A glutamine, able both to donate and to accept hydrogen bonds, sits in the last helix of the target, almost at the end of the chain. The target was the phosphatase-like domain of a beta-lactamase hydrolase-like protein, and the binder was a 123-residue nanobody.

Target sequence: MHARPVTEHYHVTGQLKPQDMAEVASAGYKAVICMRPDGEGFFQPKFGDIEQAAKAAGLGCHYLPVGGNHSPITQAPKLKQILKETEGPVLAFCASGGRCANLYQLALQAG

Starting nanobody: QVQLQESGGGLVQPGGSLRLSCAASGDISSVFSYGWYRQAPGHQRELVAVKFTGGFTFYTESVKGRFTISRDNARKMVYLQMNSLKPEDTAVYYCNARERLSSSGPFDTEAYWGQGTQVTVSS

Backbone model:
């Protein structure tokens, strides 16, 4: 995986697979956040499979979809809360990581 | 400390255009975003558009495709071009800037607001 830091404690990447969760845990991340709505892309892993693998690897796991019925404005405060409650680095993913980085910027606006 | 002053509001007919301007003054070195909010009578203040210094721009859905936020860094100006105006765009529009407080966590930020400029869209 090619994770990119947005901050020291918030990194972003493109689509992850259930098989990647052990590597994510070994890299020192405490949680993953899936921001890609299920069914968005061809061959996209289902969140449920990601969640099961993340739990098996000892990771926190959050479903925070952005796009479609999930407005960035509504989702940004939820990202803020997840980041405030997680002690340690978090890895967020969507198709390319772009939405994840953008949502973080909007979370800085959230009250 | 940042000070913001809006101008360019007024009365326009539906389908018309206005360009709002916001002059920023003071120390803007820690500002990471500039934005426009609006507040209609009986409603909460809502985000219209925000532009981050890193280049990301966001628009609320109701104005997407009609409004454009832009910056002139050299002149310390922020603009909101409003096209295809509708009566539901009627509001007081506020310029906003936000800076990060360096001694706090990532979400400890300070917002600065202008006094607001009235936009009225009516036939």
């Amino acid at each position: 995986m090619h994770a990119r830091p947005v901050t020291e404690h918030y990194h972003v990447t493109g689509q992850l697979k259930p098989q990647d969760m052990a590597e994510v845990a070994s890299a020192g991340y405490k949680a993953v956040i899936c921001m890609r709505p299920d069914g968005e892309g061809f061959f996209q892993p289902k969140f449920g499979d990601i969640e099961q693998a993340a739990k098996a690897a000892g990771l926190g796991c959050h479903y925070l979809p952005v796009g479609g019925n999930h407005s960035p404005i509504t989702q940004a405060p939820k990202l803020k809360q997840i980041l405030k409650e997680t002690e340690g680095p978090v890895l967020a993913f969507c198709a390319s990581g772009g939405r994840c980085a953008n949502l973080y910027q909007l979370a800085l606006q959230a009250g | 400390q940042v000070q913001l002053q809006e101008s360019g509001g007024g009365l326009v007919q539906p389908g018309g255009s206005l360009r709002l301007s916001c002059a920023a003054s003071g120390d803007i070195s820690s500002v990471f975003s500039y934005g426009w909010y609006r507040q209609a009578p009986g409603h909460q203040r809502e985000l219209v558009a925000v532009k981050f210094t890193g280049g990301f721009t966001f628009y609320t859905e109701s104005v997407k495709g009609r409004f454009t936020i832009s910056r002139d860094n050299a002149r310390k100006m922020v603009y909101l071009q409003m096209n295809s105006l509708k009566p539901e765009d009627t509001a007081v529009y506020y310029c906003n800037a936000r800076e990060r407080l360096s001694s706090s966590g990532p979400f400890d930020t300070e917002a600065y607001w202008g006094q607001g400029t009235q936009v009225t869209v009516s036939s």

All structures and binding effects here were computed, and only experiments could confirm them. Residues are numbered sequentially along each chain, without an antibody numbering scheme. Each candidate was made by mutating the best nanobody so far, the incumbent, and was compared with it.

The first candidate carried p.Phe58Leu in CDR2. The starting design had no reliable placement on the target, so its Phe58 had no assignable partners. Against that incumbent, the variant was predicted to bind more weakly, and it was dropped. It could not be placed reliably either, leaving no contacts to explain the difference.

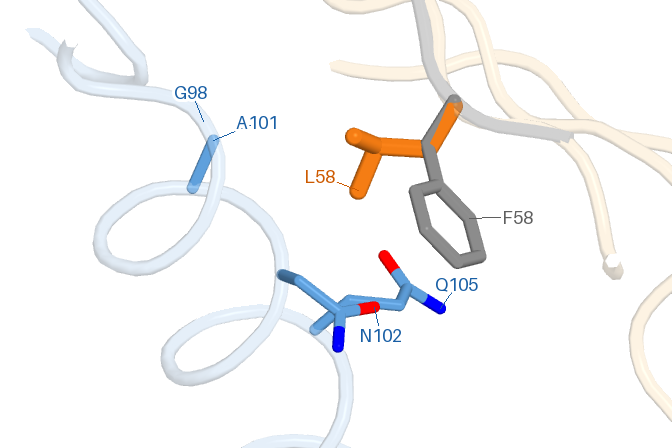
The p.Phe58Leu site near target Gly98, Ala101, Asn102 and Gln105, with the old binder laid onto the new pose, the old side chain gray, the new one orange and target residues blue. Here and below, any dashes link polar atoms that lie close in one sampled model; the text follows the consensus of the predictions, so the two can differ.

In CDR3, p.Pro106Gly replaced a proline whose contacts were likewise unknown. The variant was expected to bind more tightly than the incumbent and took its place. The nanobody now had a credible pose, although Gly106 itself only grazed target Tyr104 and Leu108. Removing the rigid proline ring probably let the loop adopt a shape that suited the target's last helix.

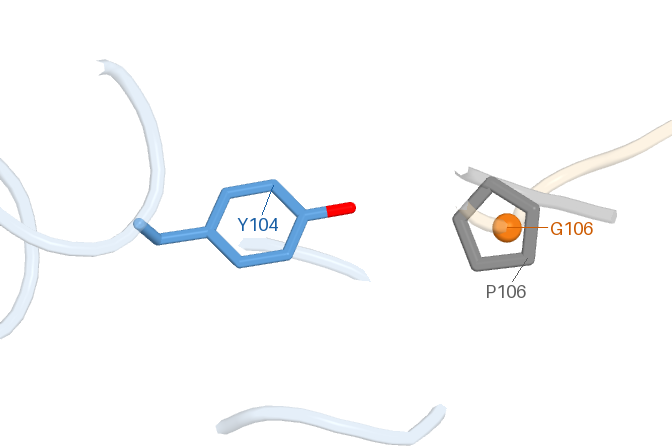
The p.Pro106Gly site beside target Tyr104.

The next candidate combined p.Phe52Tyr with p.Phe107Leu. In CDR2, Phe52 had rested on target Gln105, Leu106 and Gln109, while Phe107 in CDR3 had lain against target Lys80, Leu83, Tyr104, Ala107 and Leu108. Relative to the incumbent, the pair made the predicted interaction much weaker and was discarded. No dependable pose remained. Either the added hydroxyl or the loss of a ring from a largely hydrophobic patch could have been responsible.

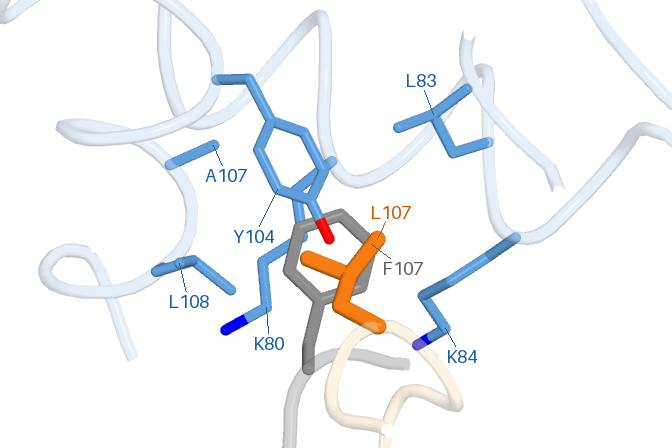
The p.Phe107Leu site among target Lys80, Leu83, Lys84, Tyr104, Ala107 and Leu108.

Another pairing joined p.Phe56Asn in CDR2 with p.Arg98Leu in CDR3. Phe56 had covered target Asn102, Gln105 and Leu106, and Arg98 had leaned on target Gln109 and hydrogen-bonded to its backbone. The variant was computed to bind far more weakly than the incumbent, which stayed. Its position on the target was uncertain. Asparagine offers little nonpolar surface and leucine has no side-chain donor, but the two costs could not be separated.

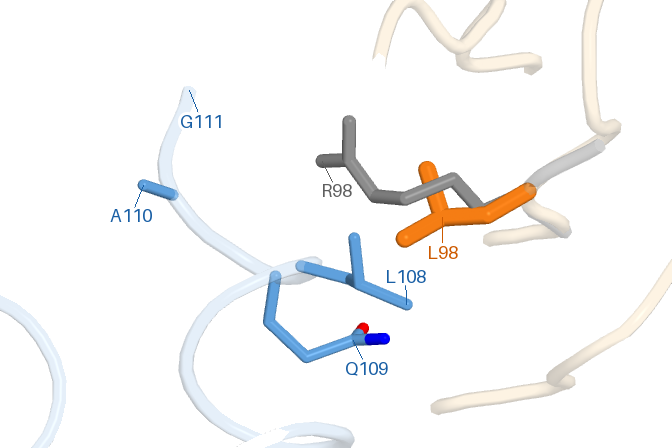
The p.Arg98Leu site near target Leu108 through Gly111, with the variant laid onto the earlier pose.

The same Phe56, lying over target Asn102, Gln105 and Leu106, was changed by p.Phe56Tyr, together with p.Thr109Ile at a CDR3 residue that just brushed target Leu108. This variant was expected to bind much less tightly than the incumbent and was set aside. It found no convincing pose. A poorly accommodated hydroxyl or the bulkier isoleucine might have been to blame.

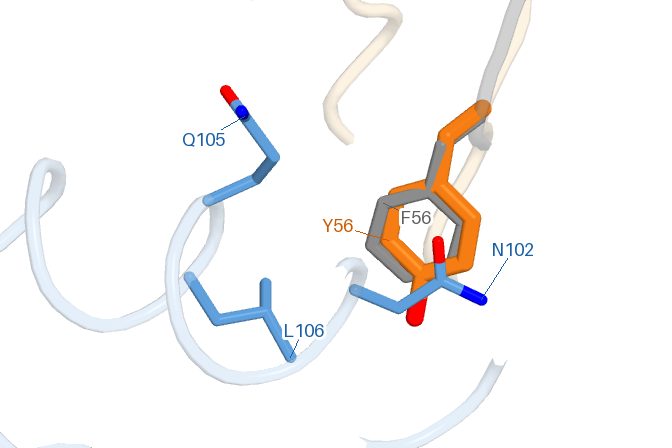
The p.Phe56Tyr site near target Asn102, Gln105 and Leu106, with the variant laid onto the earlier pose.

With p.Gly106Ala, a methyl group was added to the CDR3 glycine that skimmed target Tyr104 and Leu108. Relative to the incumbent, this made the modelled interaction weaker, and glycine was retained. Alanine made the same faint contacts, so they did not explain the result. As with proline, the likelier cause was backbone geometry, since glycine reaches conformations that other residues disfavor.

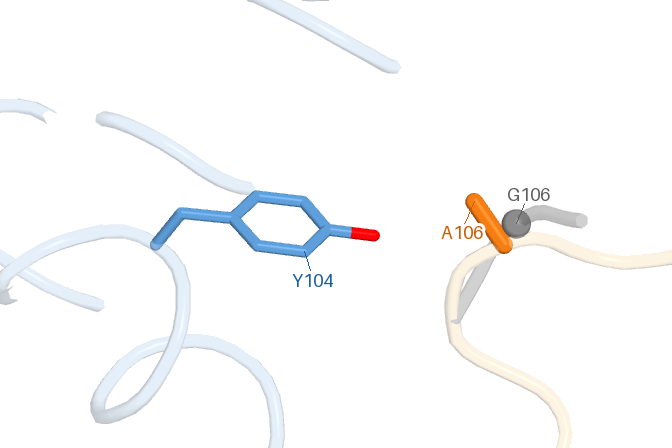
The p.Gly106Ala site beside target Tyr104.

The mutation p.Phe52Pro replaced the CDR2 ring that met target Gln105, Leu106 and Gln109. Set against the incumbent, the variant was a far weaker predicted binder and was rejected. It had no trustworthy placement. Proline would cover much less of the helix and might also distort the binder's backbone.

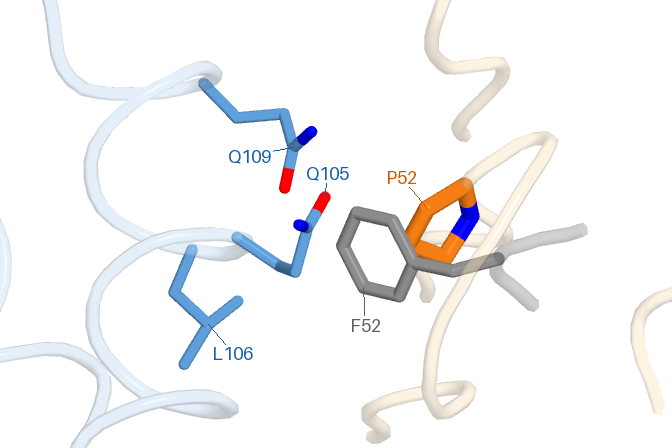
The p.Phe52Pro site facing target Gln105, Leu106 and Gln109.

At the same position, p.Phe52Leu put a branched hydrophobic side chain where the ring had touched those three target residues. The variant was expected to bind much less tightly than the incumbent and went no further. Again the pose was unresolved, which suggested that hydrophobicity could not substitute for a broad, flat face.

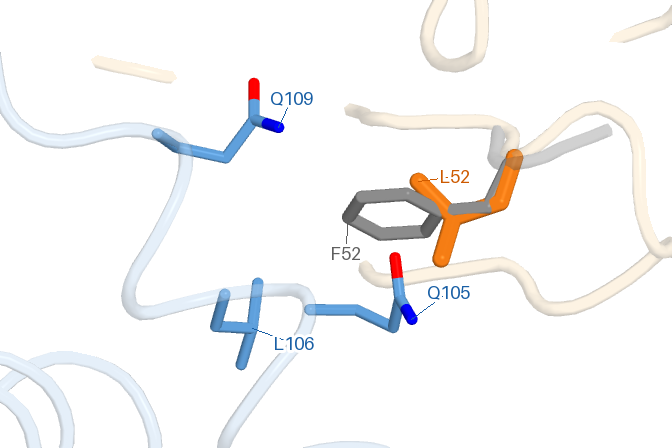
The p.Phe52Leu site facing target Gln105, Leu106 and Gln109, with the variant laid onto the earlier pose.

In p.Arg98Tyr, an aromatic residue replaced the arginine that lay along target Gln109 and bonded to its backbone. This made the predicted interaction far weaker than the incumbent's, so it was not kept. No reliable pose emerged. Backbone carbonyls at a helix end tend to welcome a flexible, positively charged donor, which tyrosine could not supply.

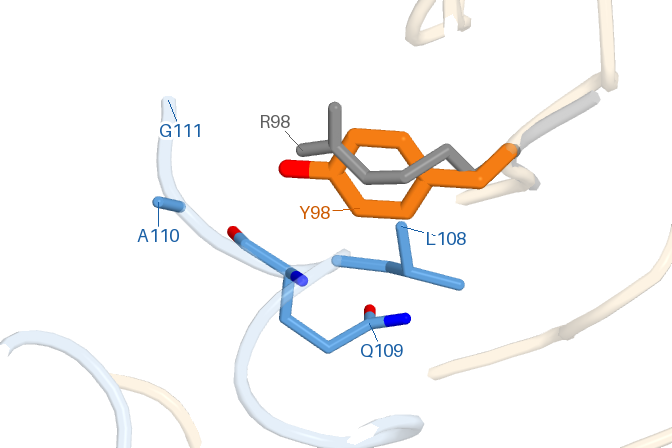
The p.Arg98Tyr site near target Leu108 through Gly111, with the variant laid onto the earlier pose.

Two glycines were replaced together by p.Gly54Thr and p.Gly105Glu. Gly54 in CDR2 had made no consistent target contact, and Gly105 in CDR3 had only grazed target Thr7 and Tyr104. The variant was predicted to bind more tightly than the incumbent, and both mutations were carried forward. Binder Thr54 lightly touched target Gln105. Binder Glu105 settled against target Glu8 and His9, hydrogen-bonding to the backbone of both and to the side chains of Thr7 and His9. These bonds plausibly outweighed the like charge of target Glu8 nearby and the loss of binder Arg98's backbone bond to target Gln109, though neither mutation was tested alone.

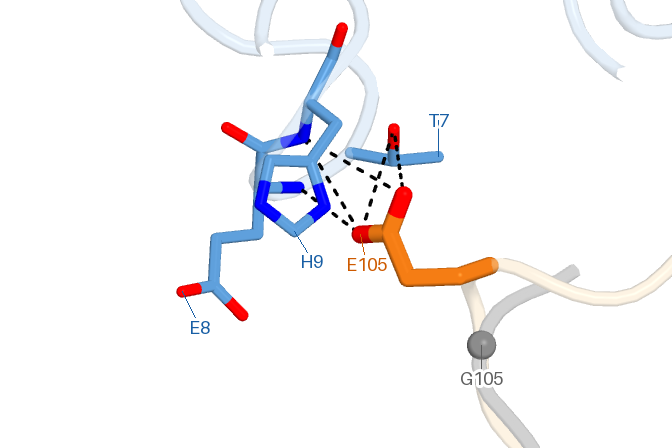
The p.Gly105Glu site beside target Thr7, Glu8 and His9.

Next came p.Arg98Lys, at an arginine that now only rested against target Gln109. The variant was expected to bind more tightly than the incumbent and succeeded it. Lys98 kept that contact and restored the hydrogen bond to the glutamine's backbone. Binder Phe32 and Val50 also closed around target Gln109, and framework Tyr37 gained a hydrogen bond to it while binder Ser33 lost one. Lysine preserves the charge with a smaller tip, which may have let the glutamine seat more snugly.

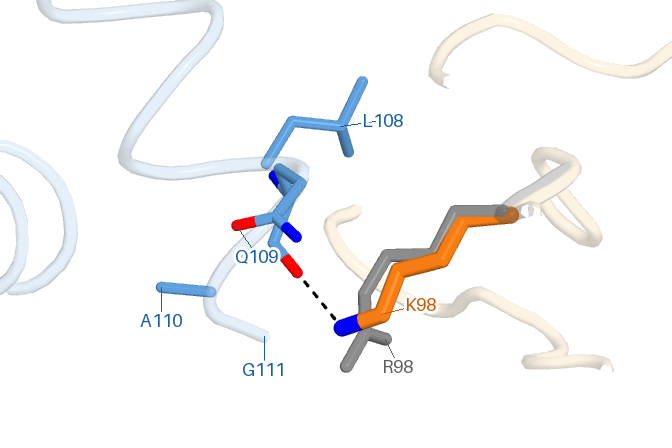
The p.Arg98Lys site near target Leu108 through Gly111.

A further candidate paired p.Phe56Leu with p.Glu105Asp. Phe56 had lain on target Asn102 and Leu106, and Glu105 had bonded to target Thr7 and the backbone of Glu8 and His9. Relative to the incumbent, the pair made the computed interaction much weaker and was dropped. The pose became uncertain. Aspartate may have been too short to reach its partners, but the loss of the ring could equally have caused this.

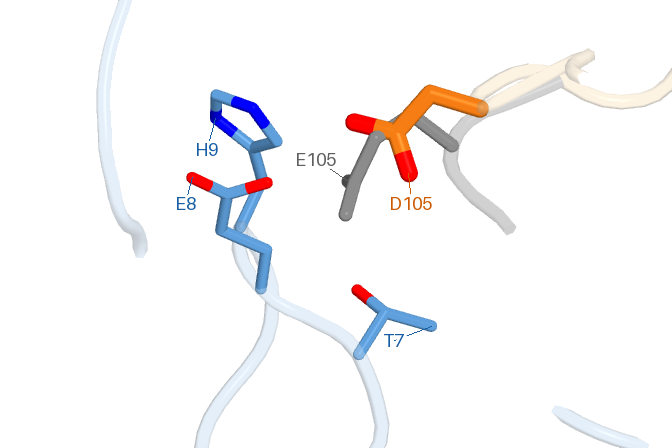
The p.Glu105Asp site beside target Thr7, Glu8 and His9.

The mutations p.Phe32Leu and p.Gly106Ser changed a CDR1 ring spanning target Leu108 and Gln109 and the glycine that brushed target Tyr104 and Leu108. Against the incumbent, the variant was predicted to bind far more weakly and was discarded. Leu32 reached only target Leu108, while Ser106 kept the glycine's light contacts. Binder Ser33 regained its bond to target Gln109, but binder Arg100 lost its bond to target Tyr104 and binder Thr109 left target Leu108. Reduced coverage and a less flexible CDR3 could both have contributed.

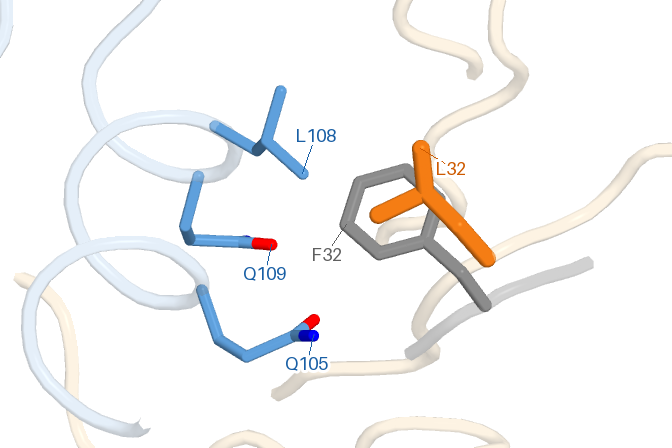
The p.Phe32Leu site near target Gln105, Leu108 and Gln109.

In another candidate, p.Phe56His accompanied p.Arg100Ile. Phe56 had contacted target Asn102 and Leu106, while Arg100 in CDR3 had hydrogen-bonded to target Tyr104 and lain along Leu108. The variant was expected to bind much less tightly than the incumbent, which remained. It could not be placed with confidence. Histidine is more polar than phenylalanine and isoleucine cannot make arginine's bond, so either change might have mattered.

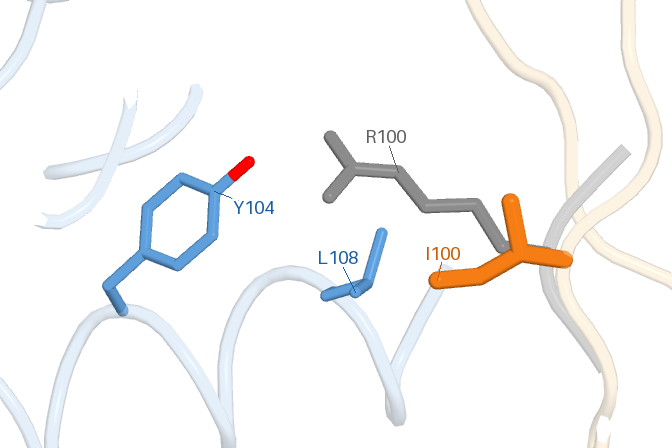
The p.Arg100Ile site near target Tyr104 and Leu108, with the variant laid onto the earlier pose.

With p.Phe52Ala, the side chain lying across target Gln105, Leu106 and Gln109 was cut to a methyl group. Relative to the incumbent, this made the predicted interaction far weaker, and it was rejected. Ala52 touched only target Gln109. Binder Phe56 gained contact with target Gln105 as Thr54 lost it, binder Lys98 moved its backbone bond from target Gln109 to Leu108, and binder Arg100 released target Tyr104. The ring had apparently helped hold its neighbors in register.

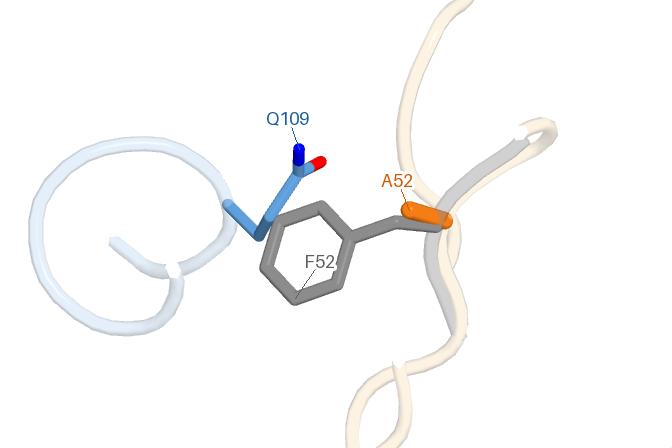
The p.Phe52Ala site beside target Gln109, with the old binder laid onto the new pose.

At the base of CDR3, p.Asn96Arg lengthened a residue that had just reached target Gln109. The variant was computed to bind much more weakly than the incumbent and was set aside. The pose shifted, with Arg96 lying against target Glu8. Binder Val50 left target Gln109, and binder Arg100 lost both Tyr104 and Leu108 on the target. The arginine was probably too large for the original arrangement, and meeting an acidic residue did not compensate.

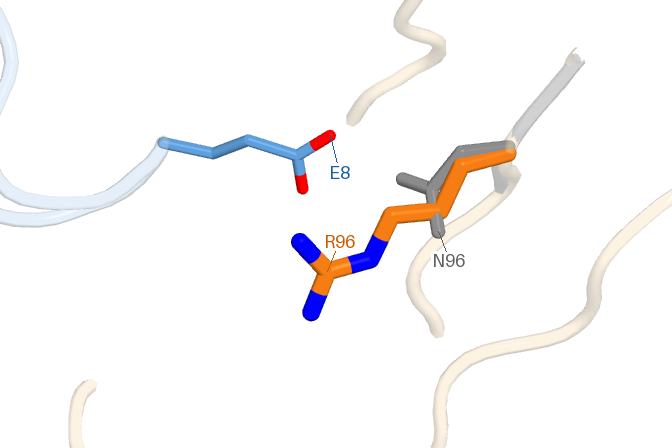
The p.Asn96Arg site beside target Glu8, with the old binder laid onto the new pose.

In CDR1, p.Ser33Gly removed a small side chain that only skimmed target Gln109. The variant was expected to bind far less tightly than the incumbent and was not kept. It had no settled pose. So light a contact did not explain the loss, although glycine may have loosened the backbone next to binder Phe32.

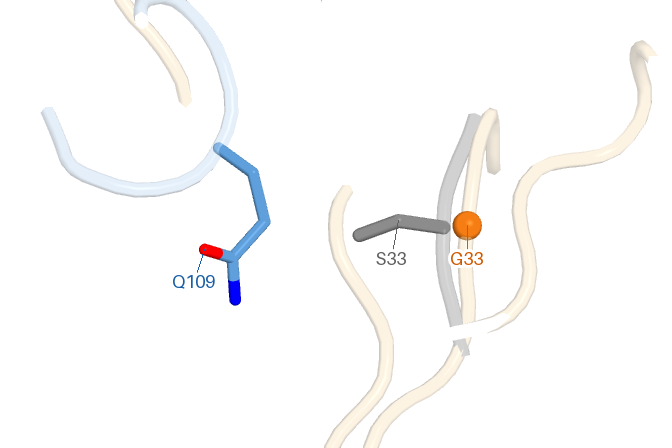
The p.Ser33Gly site beside target Gln109, with the variant laid onto the earlier pose.

The mutation p.Phe52Ile placed a beta-branched residue where the ring had covered target Gln105, Leu106 and Gln109. This made the modelled interaction much weaker than the incumbent's, and phenylalanine stayed. No credible pose was found. Like leucine, isoleucine presumably lacked the reach and flatness to span that stretch of helix.

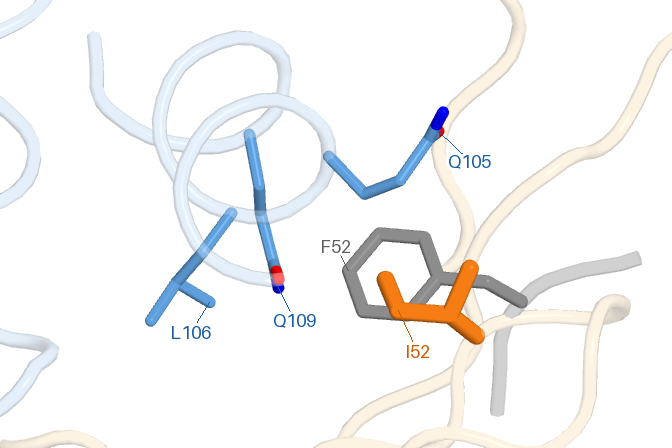
The p.Phe52Ile site facing target Gln105, Leu106 and Gln109.

With p.Phe107Glu, an acid replaced the CDR3 ring nestled among target Lys80, Leu83, Tyr104, Ala107 and Leu108. Against the incumbent, the variant was predicted to bind far more weakly and was dropped. Its placement was unreliable. Despite the nearby target lysine, the patch was mostly nonpolar, and burying a carboxylate there was probably costly.

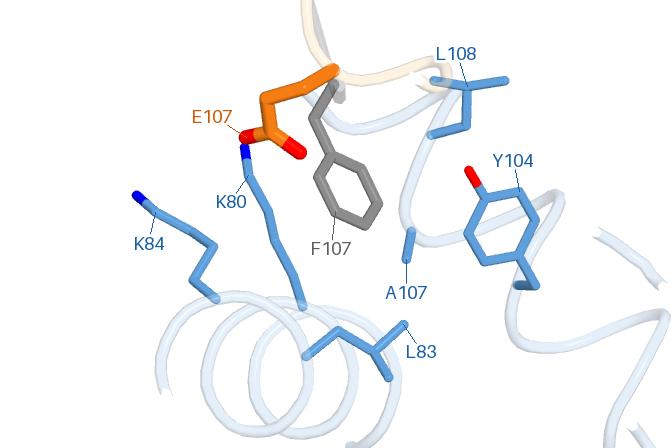
The p.Phe107Glu site among target Lys80, Leu83, Lys84, Tyr104, Ala107 and Leu108, with the variant laid onto the earlier pose.

The best design overall carried p.Gly54Thr, p.Arg98Lys, p.Gly105Glu and p.Pro106Gly. It was predicted to bind far better than the starting nanobody, although its modelled interface was only moderately certain.

Final nanobody: QVQLQESGGGLVQPGGSLRLSCAASGDISSVFSYGWYRQAPGHQRELVAVKFTTGFTFYTESVKGRFTISRDNARKMVYLQMNSLKPEDTAVYYCNAKERLSSSEGFDTEAYWGQGTQVTVSS

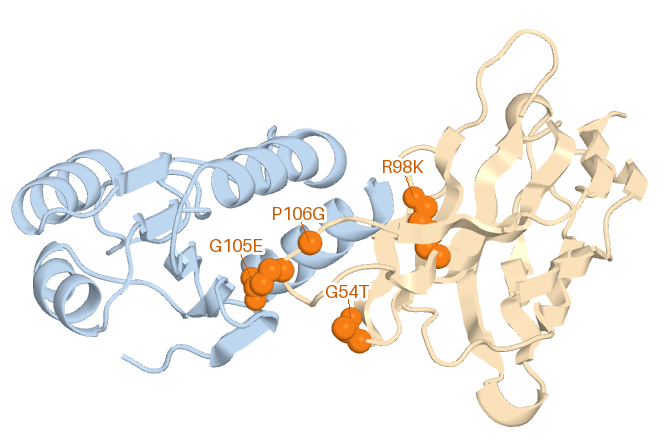
The whole final complex, with the target pale blue, the binder pale orange and the side chains that differ from the start shown as orange spheres.

The predictions favored a binder that wrapped the target's last helix in aromatic rings. Phenylalanine at binder position 52 was the best-supported requirement, since every lone substitution there was much worse. Binder Phe107 filled the patch around target Leu83, Tyr104 and Leu108. Binder Phe56 and Phe58 shared target Leu106, with Phe58 also reaching target Pro72 and Ile73, though position 56 was only ever changed alongside another.

Around target Gln109, the models favored binder Lys98 bonding to the backbone, enclosed by binder Phe32, Tyr37 and Val50, with Ser33 and Asn96 left unchanged. In CDR3 they preferred glycine at 106. The best design also bonded to target Tyr104 through binder Arg100 and the backbone of Ser104, and to target Thr7, Glu8 and His9 through binder Glu105, whose benefit was never separated from that of Thr54. The computed results argued against shrinking the interface rings, putting a charge at binder position 107, placing bulky side chains at 96 or a ring at 98, and restricting the backbone at 106.